# Designing a minibinder for the DUF7684 domain-containing protein

The target is a DUF7684 domain-containing protein from Oxalobacteraceae.

Target sequence: MQAHKAHYLQLRPHDALPDLKHLAPFMAVVVIDDDSDEMWRWDVARWLVDSGCRYMLAWGKECASWNEAVEDAALEAFDYEDVAPEQSVLTTAHEDEDLDEVFWFARHRASHPALRFSTAVILHVAMRGRPDELLAQFADA

Starting binder sequence: VILSKSGKREEKKEKLKEKRLKFAAEWLRENIRKHGLEETARMVEEAYERGFNRAVAVLLEAAERMKRRGEIQ

A model of the two together, with the target as the first chain:
């Protein structure tokens, strides 16, 4: 079992991005209910990488674009150099799966070559929050 | 043509920069059209105050290039 604790954070455009560095290293499951501005995704992705996210799983609207944003942010954070395994950031975009399958994958199969994650952050990109639903769904996966 | 690791790294950096500048210019054009230059500038300043420094840096560079071309004042 990779992650033992899940945290929920709702993200809306223009929200301040809280300090998550105390959770580092963590995995993030980005659950995307709403469309988003490309430049906002750049800033969120950079914030994730700088906060110590080392595995990002994306599900929902435009999830491949979120994947690309995090991959780009990781390249930029390390000045496009090869990085030590502990610094590498993995991303997966889950286009053909149900969210239950993504949560199950995150808990039971997702693997980082150098890190083990005790913390998962559910980043809910949505104008309406669903914290109890998503936390229960992750716990039951 | 096979690029070295150093050349591949530089090519990726250049591609990302150009991609971001293109999106930033389009964003500026649309917002200036919809809201005018002054309101668009306030939106960028607000983003800076909220800590979106990477996006703001790219927007400012795009705006400078547009200004040099006479597209905006």
């Amino acid at each position: 079992m990779q992650a033992h604790k899940a945290h929920y954070l709702q993200l809306r455009p223009h929200d301040a991005l809280p300090d998550l560095k105390h959770l580092a290293p963590f995995m993030a499951v980005v659950v995307i209910d709403d469309d988003s501005d490309e430049m906002w995704r750049w800033d969120v992705a950079r914030w994730l990488v700088d906060s110590g996210c080392r595995y990002m799983l994306a599900w929902g609207k435009e999830c491949a674009s979120w994947n690309e944003a995090v991959e780009d942010a990781a390249l930029e954070a390390f000045d496009y150099e090869d990085v030590a395994p502990e610094q590498s950031v993995l991303t997966t975009a889950h286009e053909d799966e149900d969210l239950d399958e993504v949560f199950w994958f995150a808990r039971h199969r997702a693997s980082h070559p150098a890190l083990r994650f005790s913390t998962a952050v559910i980043l809910h990109v949505a104008m309406r929050g669903r914290p109890d639903e998503l936390l229960a769904q992750f716990a039951d996966a | 043509v096979i690029l070295s690791k150093s050349g591949k790294r530089e090519e990726k950096k250049e591609k990302l920069k150009e991609k971001r500048l293109k999106f930033a210019a389009e964003w500026l054009r649309e917002n200036i059209r919809k809201h005018g230059l002054e309101e668009t500038a306030r939106m960028v300043e607000e983003a800076y105050e909220r800590g979106f420094n990477r996006a703001v840096a790219v927007l400012l560079e795009a705006a400078e290039r547009m200004k040099r071309r006479g597209e905006i004042q």

All structures and outcomes here are predicted rather than measured, so real binding may differ.

## Trial 1: Leu16Arg and Phe23Tyr

The Leu16Arg and Phe23Tyr variant is compared with the starting binder, our first parent (the best design so far), and is predicted to bind worse. In the parent's first helix, Leu16 rests against target Asp72 and Tyr80, and Phe23 against target Glu38 and Trp42. Both replacements add polarity where side chains pack, which may be the cost, but the variant has no reliable pose and their effects cannot be separated. Neither is kept.

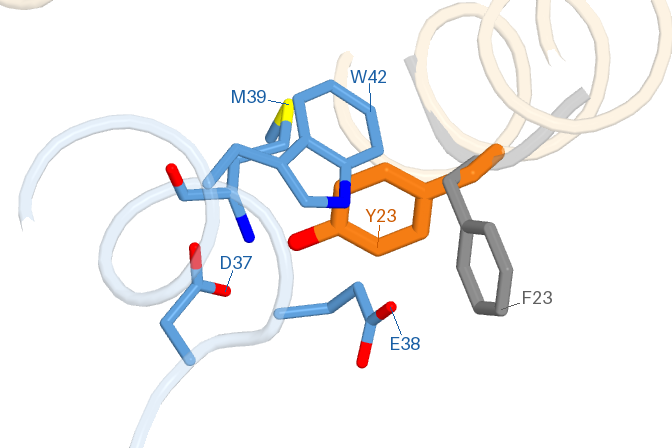
Phe23Tyr overlaid on the parent's pose, with the old side chain gray, the new one orange, and target Asp37, Glu38, Met39 and Trp42 blue. Throughout, dashed lines are the polar contacts of just the one model drawn; a bond that most other predictions lack is treated as absent in the text.

## Trial 2: Phe23Pro

Modelling suggests that Phe23Pro loosens binding relative to the parent. The ring that lay against target Glu38 and Trp42 is gone, and no dependable arrangement of the complex emerges. Proline lacks the backbone NH that a helix uses for hydrogen bonding, so distortion of the first helix is a plausible cause. The parent stays.

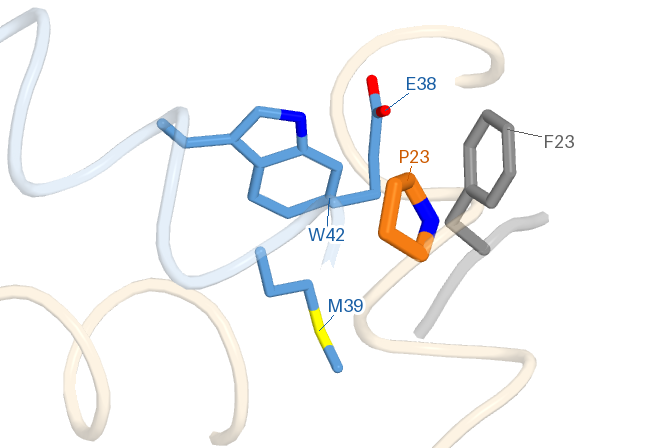
Phe23Pro overlaid on the parent's pose, beside target Glu38, Met39 and Trp42.

## Trial 3: Trp27His

With Trp27His, predicted binding goes down sharply. Binder Trp27, further along the first helix, lies against target Met39. Methionine's flexible, nonpolar side chain packs well on a broad aromatic face, and the smaller, more polar histidine probably covers it poorly, although the variant's own contacts are uncertain. Trp27 is retained.

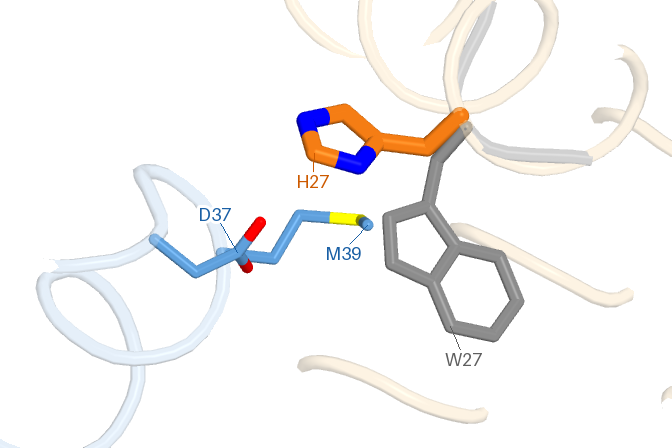
Trp27His overlaid on the parent's pose, near target Asp37 and Met39.

## Trial 4: Lys19Asn

For the binder carrying Lys19Asn, the computed association is strongly disfavored relative to the parent. Lys19 reaches from the first helix to form salt bridges with target Glu68 and Asp72. The variant cannot be placed with confidence, but a short, neutral asparagine would presumably lack both the reach and the charge to serve this acidic pair. Lys19 stays.

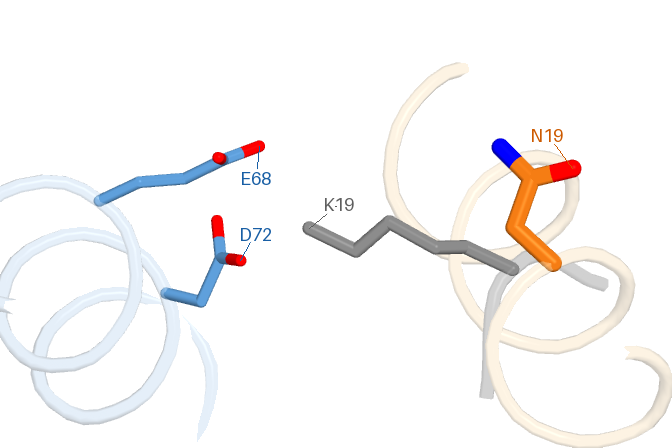
Lys19Asn overlaid on the parent's pose, with target Glu68 and Asp72.

## Trial 5: Ala24Ile

After Ala24Ile, modelled binding moves downward. Binder Ala24, in the first helix, only grazes target Met39. Such a light contact can look like room for a larger side chain, yet a branched isoleucine may crowd the target or its own neighbors. With no trustworthy pose, that remains an inference. The parent is unchanged.

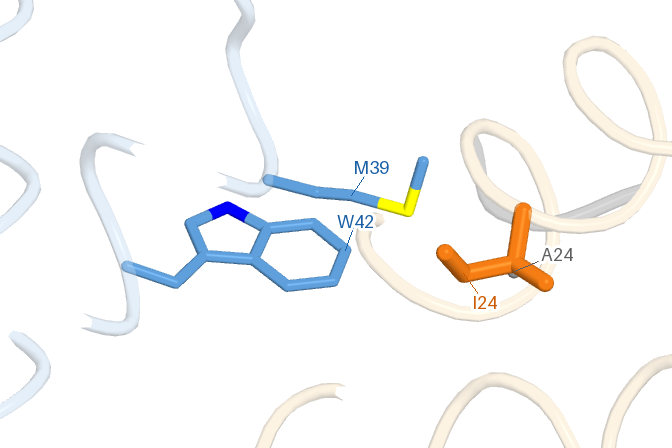
Ala24Ile overlaid on the parent's pose, beside target Met39 and Trp42.

## Trial 6: Phe52Tyr

Set against the parent, the Phe52Tyr variant is predicted to bind far worse. Phe52 sits in the loop between the binder's second and third helices, touching target Leu17, Trp40 and Asp43. Tyrosine adds only a hydroxyl at the ring's tip, which may find too little space or no hydrogen-bond partner, though there is no reliable pose to check. The replacement is dropped.

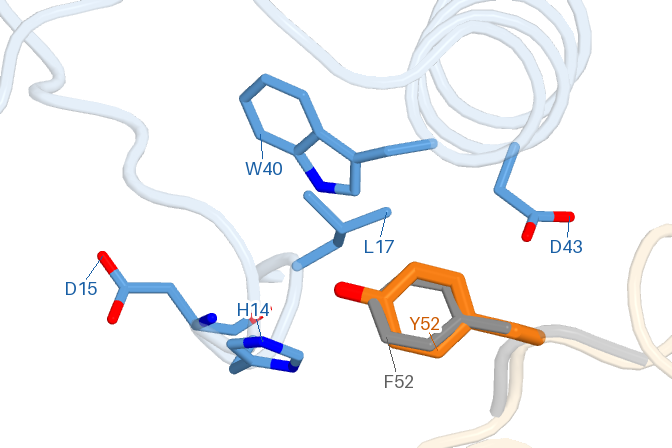
Phe52Tyr overlaid on the parent's pose, among target His14, Asp15, Leu17, Trp40 and Asp43.

## Trial 7: Arg54Leu

The modelled complex suggests that Arg54Leu tightens binding greatly. In the binder's third helix, Arg54 forms a salt bridge with target Glu76 but also presses against target Arg46, another positive charge. Leu54 instead packs against target Trp42 and Arg46, and its backbone hydrogen-bonds to target Asp43.

Relief from repulsion and the new packing apparently outweigh losing both the salt bridge and binder Phe52's contact with target Leu17. A salt bridge is best judged together with the other charges around it. This variant becomes the parent.

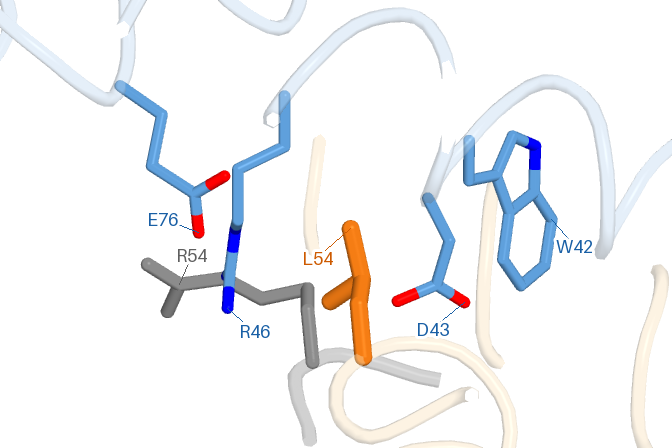
Arg54Leu with target Trp42, Asp43, Arg46 and Glu76.

## Trial 8: Lys13Trp and Ala55Asn

With Lys13Trp and Ala55Asn together, predicted binding drops steeply. In the parent, first-helix Lys13 lies along target Tyr80, while third-helix Ala55 touches target Met39 and makes a backbone hydrogen bond to target Asp43. A backbone held so close may leave little room for asparagine, but the variant's placement is uncertain and the bulky tryptophan could also be responsible. Neither is carried forward.

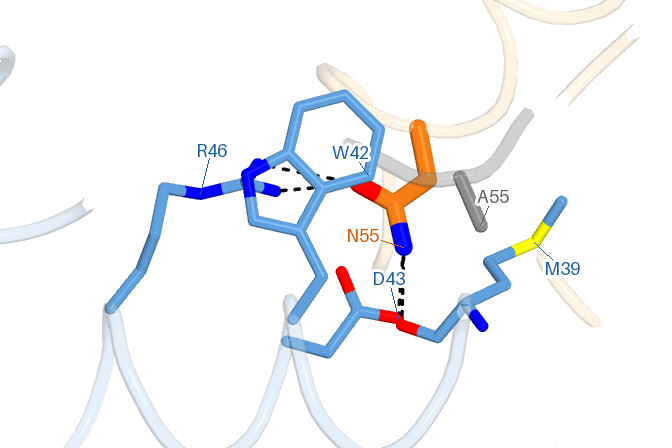
Ala55Asn with target Met39, Trp42, Asp43 and Arg46.

## Trial 9: Arg9Leu and Leu16Glu

For the binder carrying Arg9Leu and Leu16Glu, association is expected to be much less favorable than for the parent. Both positions are in the first helix, where Arg9 contacts target Tyr80 and Glu81, and Leu16 contacts target Asp72 and Tyr80. Removing a positive charge and adding a negative one probably suits this acidic surface badly. No firm pose is available to apportion the loss, and the parent stands.

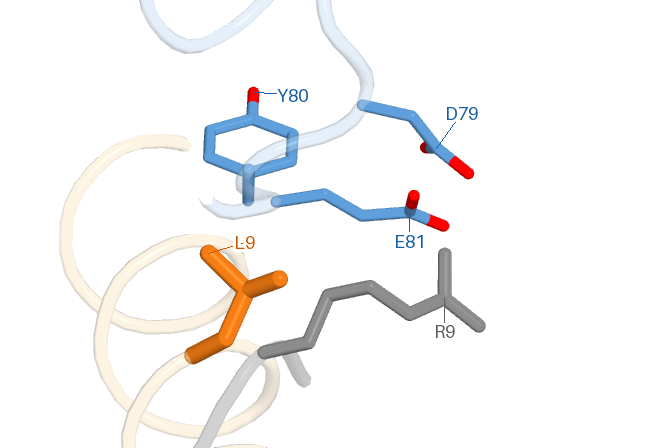
Arg9Leu overlaid on the parent's pose, near target Asp79, Tyr80 and Glu81.

## Trial 10: Arg20Lys and Ala55Leu

After Arg20Lys and Ala55Leu, computed binding moves far downward. Locally, little changes: first-helix Lys20 keeps arginine's contact with target Trp42 and its salt bridge to target Glu76, and Leu55 still touches target Met39.

The losses appear next door, where binder Asn53 and Leu54 give up their backbone hydrogen bonds to target Asp43, and Leu54 leaves target Trp42. The larger residue at 55 may prop the third helix away, though the pair does not isolate it. New contacts from binder Lys13 to target Asp79 and binder Leu16 to target Glu76 evidently do not compensate, and the parent stays.

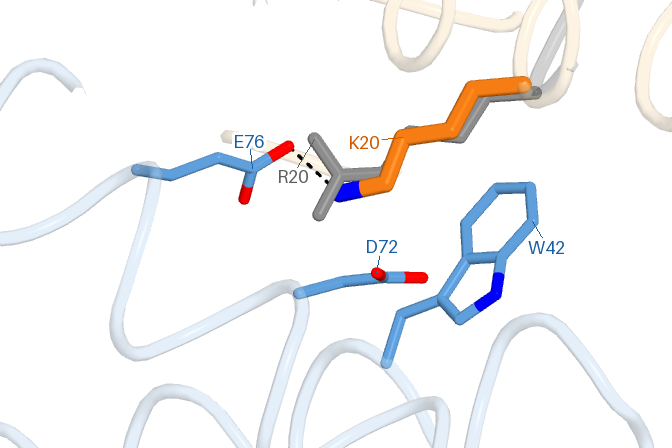
Arg20Lys with target Trp42, Asp72 and Glu76.

## Trial 11: Phe23Val

The Phe23Val variant is weighed against the parent and predicted to bind better. In this parent, Phe23 touches target Glu38, Met39 and Trp42, whereas Val23 touches only Glu38 and Trp42. The contacts alone do not explain the gain. Perhaps a compact nonpolar group fits more easily while preserving the helical backbone that proline would disrupt. Val23 joins Leu54 in the new parent.

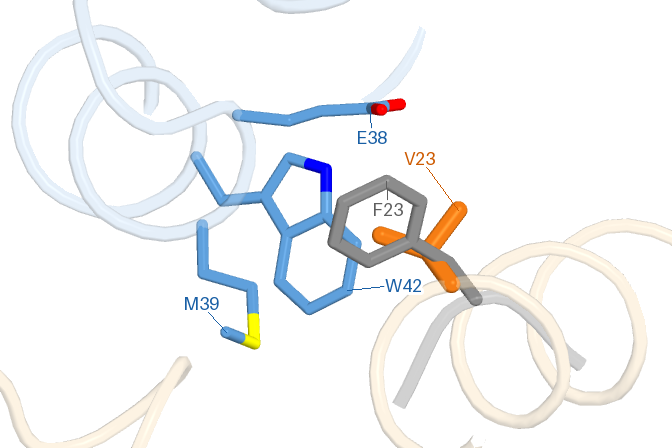
Phe23Val with target Glu38, Met39 and Trp42.

## Trial 12: Arg20His and Leu54Arg

The modelled complex suggests that Arg20His with Leu54Arg loosens binding greatly. Binder His20 still touches target Trp42 but lacks Arg20's salt bridge to target Glu76. Binder Arg54 pairs with that glutamate, but sits beside the like charge of target Arg46 and gives up leucine's packing on Trp42. The backbone hydrogen bonds from binder positions 53 and 54 to target Asp43 also disappear. This agrees with trial 7, although histidine's share is unknown. Both replacements are discarded.

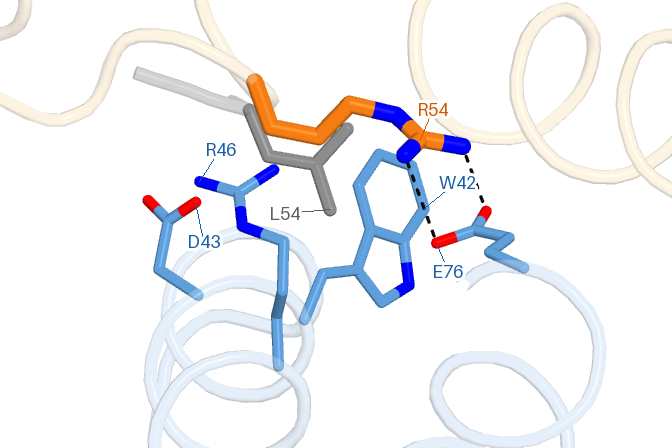
Leu54Arg with target Trp42, Asp43, Arg46 and Glu76.

## Trial 13: Arg50Lys and Phe52His

With Arg50Lys and Phe52His, predicted binding goes up. Lys50, in the binder's second helix, rests on target His14 as arginine did. In the loop, His52 preserves phenylalanine's contacts with target Pro13 and Trp40 and adds a hydrogen bond to the Pro13 backbone. A compact ring that both packs and hydrogen-bonds is an attractive explanation, but lysine may contribute too. Both pass into the new parent.

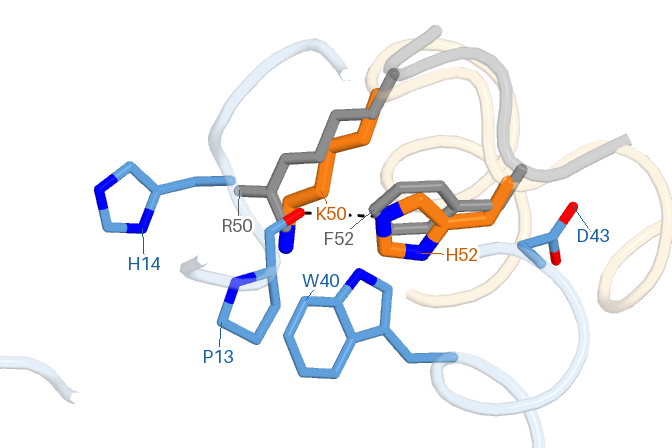
Phe52His and Arg50Lys with target Pro13, His14, Trp40 and Asp43.

## Trial 14: Arg9Trp and Ala24Trp

For the binder carrying Arg9Trp and Ala24Trp, the modelled association is heavily disfavored. Trp9 keeps the contacts with target Tyr80 and Glu81, and Trp24 spreads over target Glu38, Met39 and Trp42, where alanine hardly reached.

However, the binder shifts. Its Arg20 gains a salt bridge to target Asp72 and its Ala47 meets target Met39, but its Leu16 leaves target Tyr80 and its Lys19 loses target Glu68 and Asp72. Added bulk seems to buy local contact at the expense of the wider fit. The parent is retained.

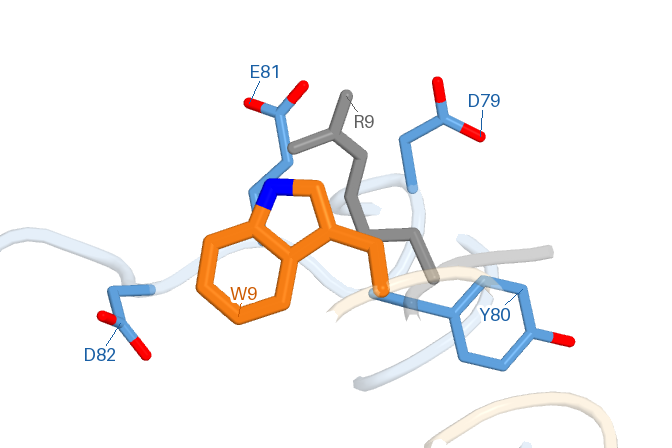
Arg9Trp with target Asp79, Tyr80, Glu81 and Asp82.

## Trial 15: His52Arg and Leu59Tyr

After His52Arg and Leu59Tyr, predicted binding moves downward. Binder Arg52 keeps the hydrogen bond to the backbone of target Pro13 and the contact with target Trp40, but no longer packs against the proline. In the third helix, Tyr59 touches target Met39 as leucine did. The lost ring packing may matter, or tyrosine may suit the methionine less well. Neither replacement is adopted.

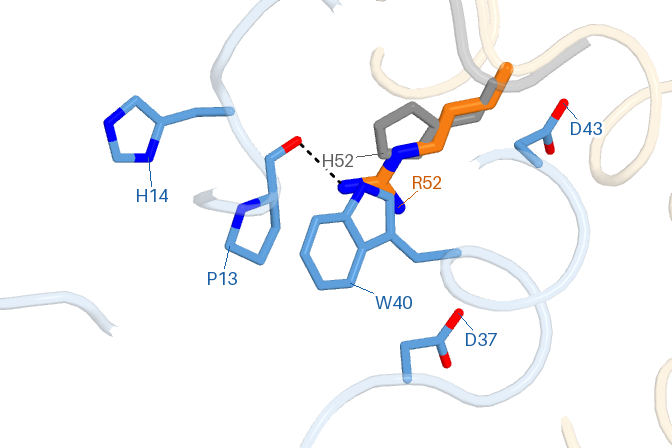
His52Arg with target Pro13, His14, Asp37, Trp40 and Asp43.

## Trial 16: Lys19Asn and Val58Leu

Compared with the parent, the Lys19Asn and Val58Leu variant is predicted to bind far worse. Binder Asn19 loses the salt bridges to target Glu68 and Asp72 and finds no lasting partner, while third-helix Leu58 keeps valine's contact with target Trp42. The binder repositions, its Lys13 pairing with target Asp79 and its His52 no longer packing against target Pro13. Trial 4 makes Lys19Asn the likelier cause, leaving the effect of Val58Leu open. The parent stays.

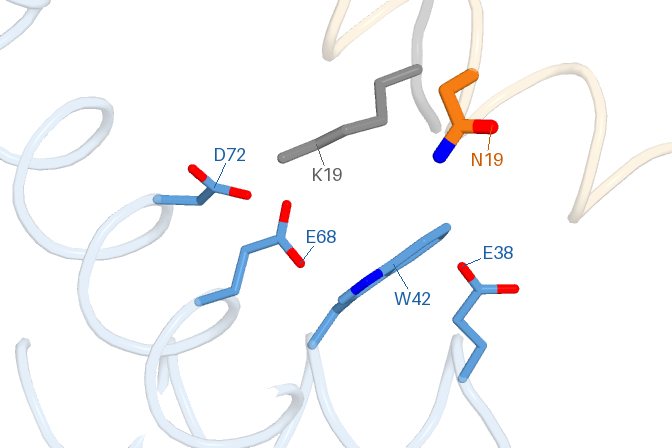
Lys19Asn with target Glu38, Trp42, Glu68 and Asp72.

## Trial 17: Leu54Pro

The modelled complex suggests that Leu54Pro weakens binding severely. Pro54 touches target Asp43 and Arg46, but lacks leucine's packing on target Trp42 and, having no backbone NH, cannot donate the hydrogen bond to Asp43. The disturbance appears to spread into the binder's loop, where His52 loses its hold on target Pro13 and Trp40. Leu54 is kept.

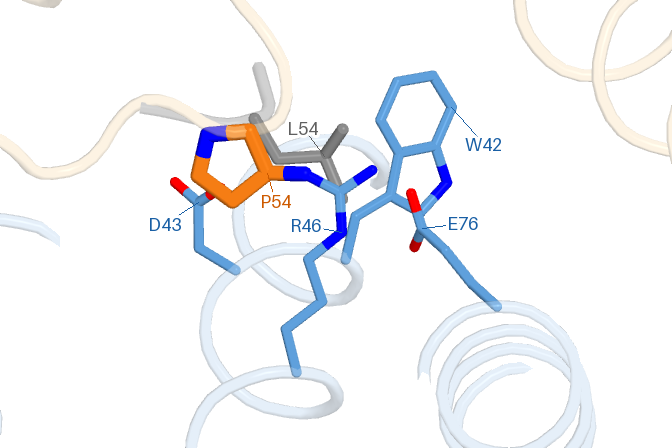
Leu54Pro with target Trp42, Asp43, Arg46 and Glu76.

## The final design

The best design is the variant from trial 13, carrying Phe23Val, Arg50Lys, Phe52His and Arg54Leu. It is predicted to bind far better than the starting binder, and its interface is modelled with confidence.

Final binder sequence: VILSKSGKREEKKEKLKEKRLKVAAEWLRENIRKHGLEETARMVEEAYEKGHNLAVAVLLEAAERMKRRGEIQ

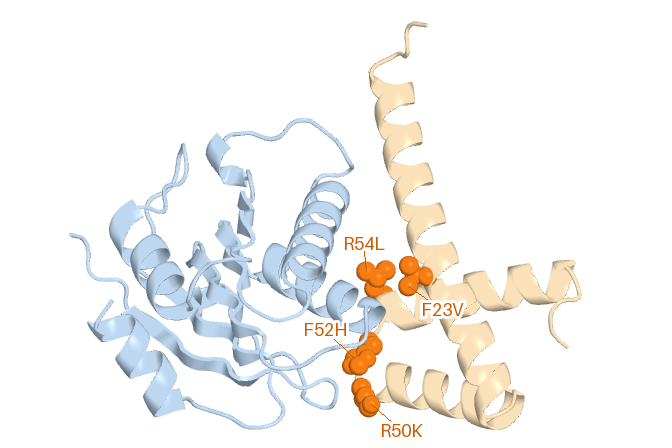
The whole final complex, with the target pale blue, the binder pale orange, and side chains that differ from the start as orange spheres.

## What this target wants from a binder

Along the binder's first helix, the predictions favor positive charges facing the target's acidic residues. The clearest case is Lys19 against target Glu68 and Asp72, accompanied by Arg20 against target Glu76. Binder Arg9, Lys12, Lys13 and Leu16 gather around target Tyr80, though none is tested alone. Further on, compact, nonpolar valine is favored at binder position 23 beside target Trp42, and broad tryptophan at 27 over target Met39.

In the loop and third helix, the predictions favor a close approach. Binder His52, introduced together with Lys50, offers a ring and a hydrogen bond to target Pro13. The backbone of binder residues 53 to 55 bonds to target Asp43, with an uncharged leucine at 54 against target Trp42 and Arg46 and, probably, a small residue needed at 55. Binder Val58 and Leu59 complete the nonpolar cover over target Trp42 and Met39.

On the binder, the predictions disfavor proline at 23 or 54, arginine at 54, loss of the lysine at 19, histidine at 27, tyrosine at 52, and extra bulk at 24 and possibly 55. They tend to reward side chains that fit without displacing the salt bridges and backbone hydrogen bonds elsewhere in the interface.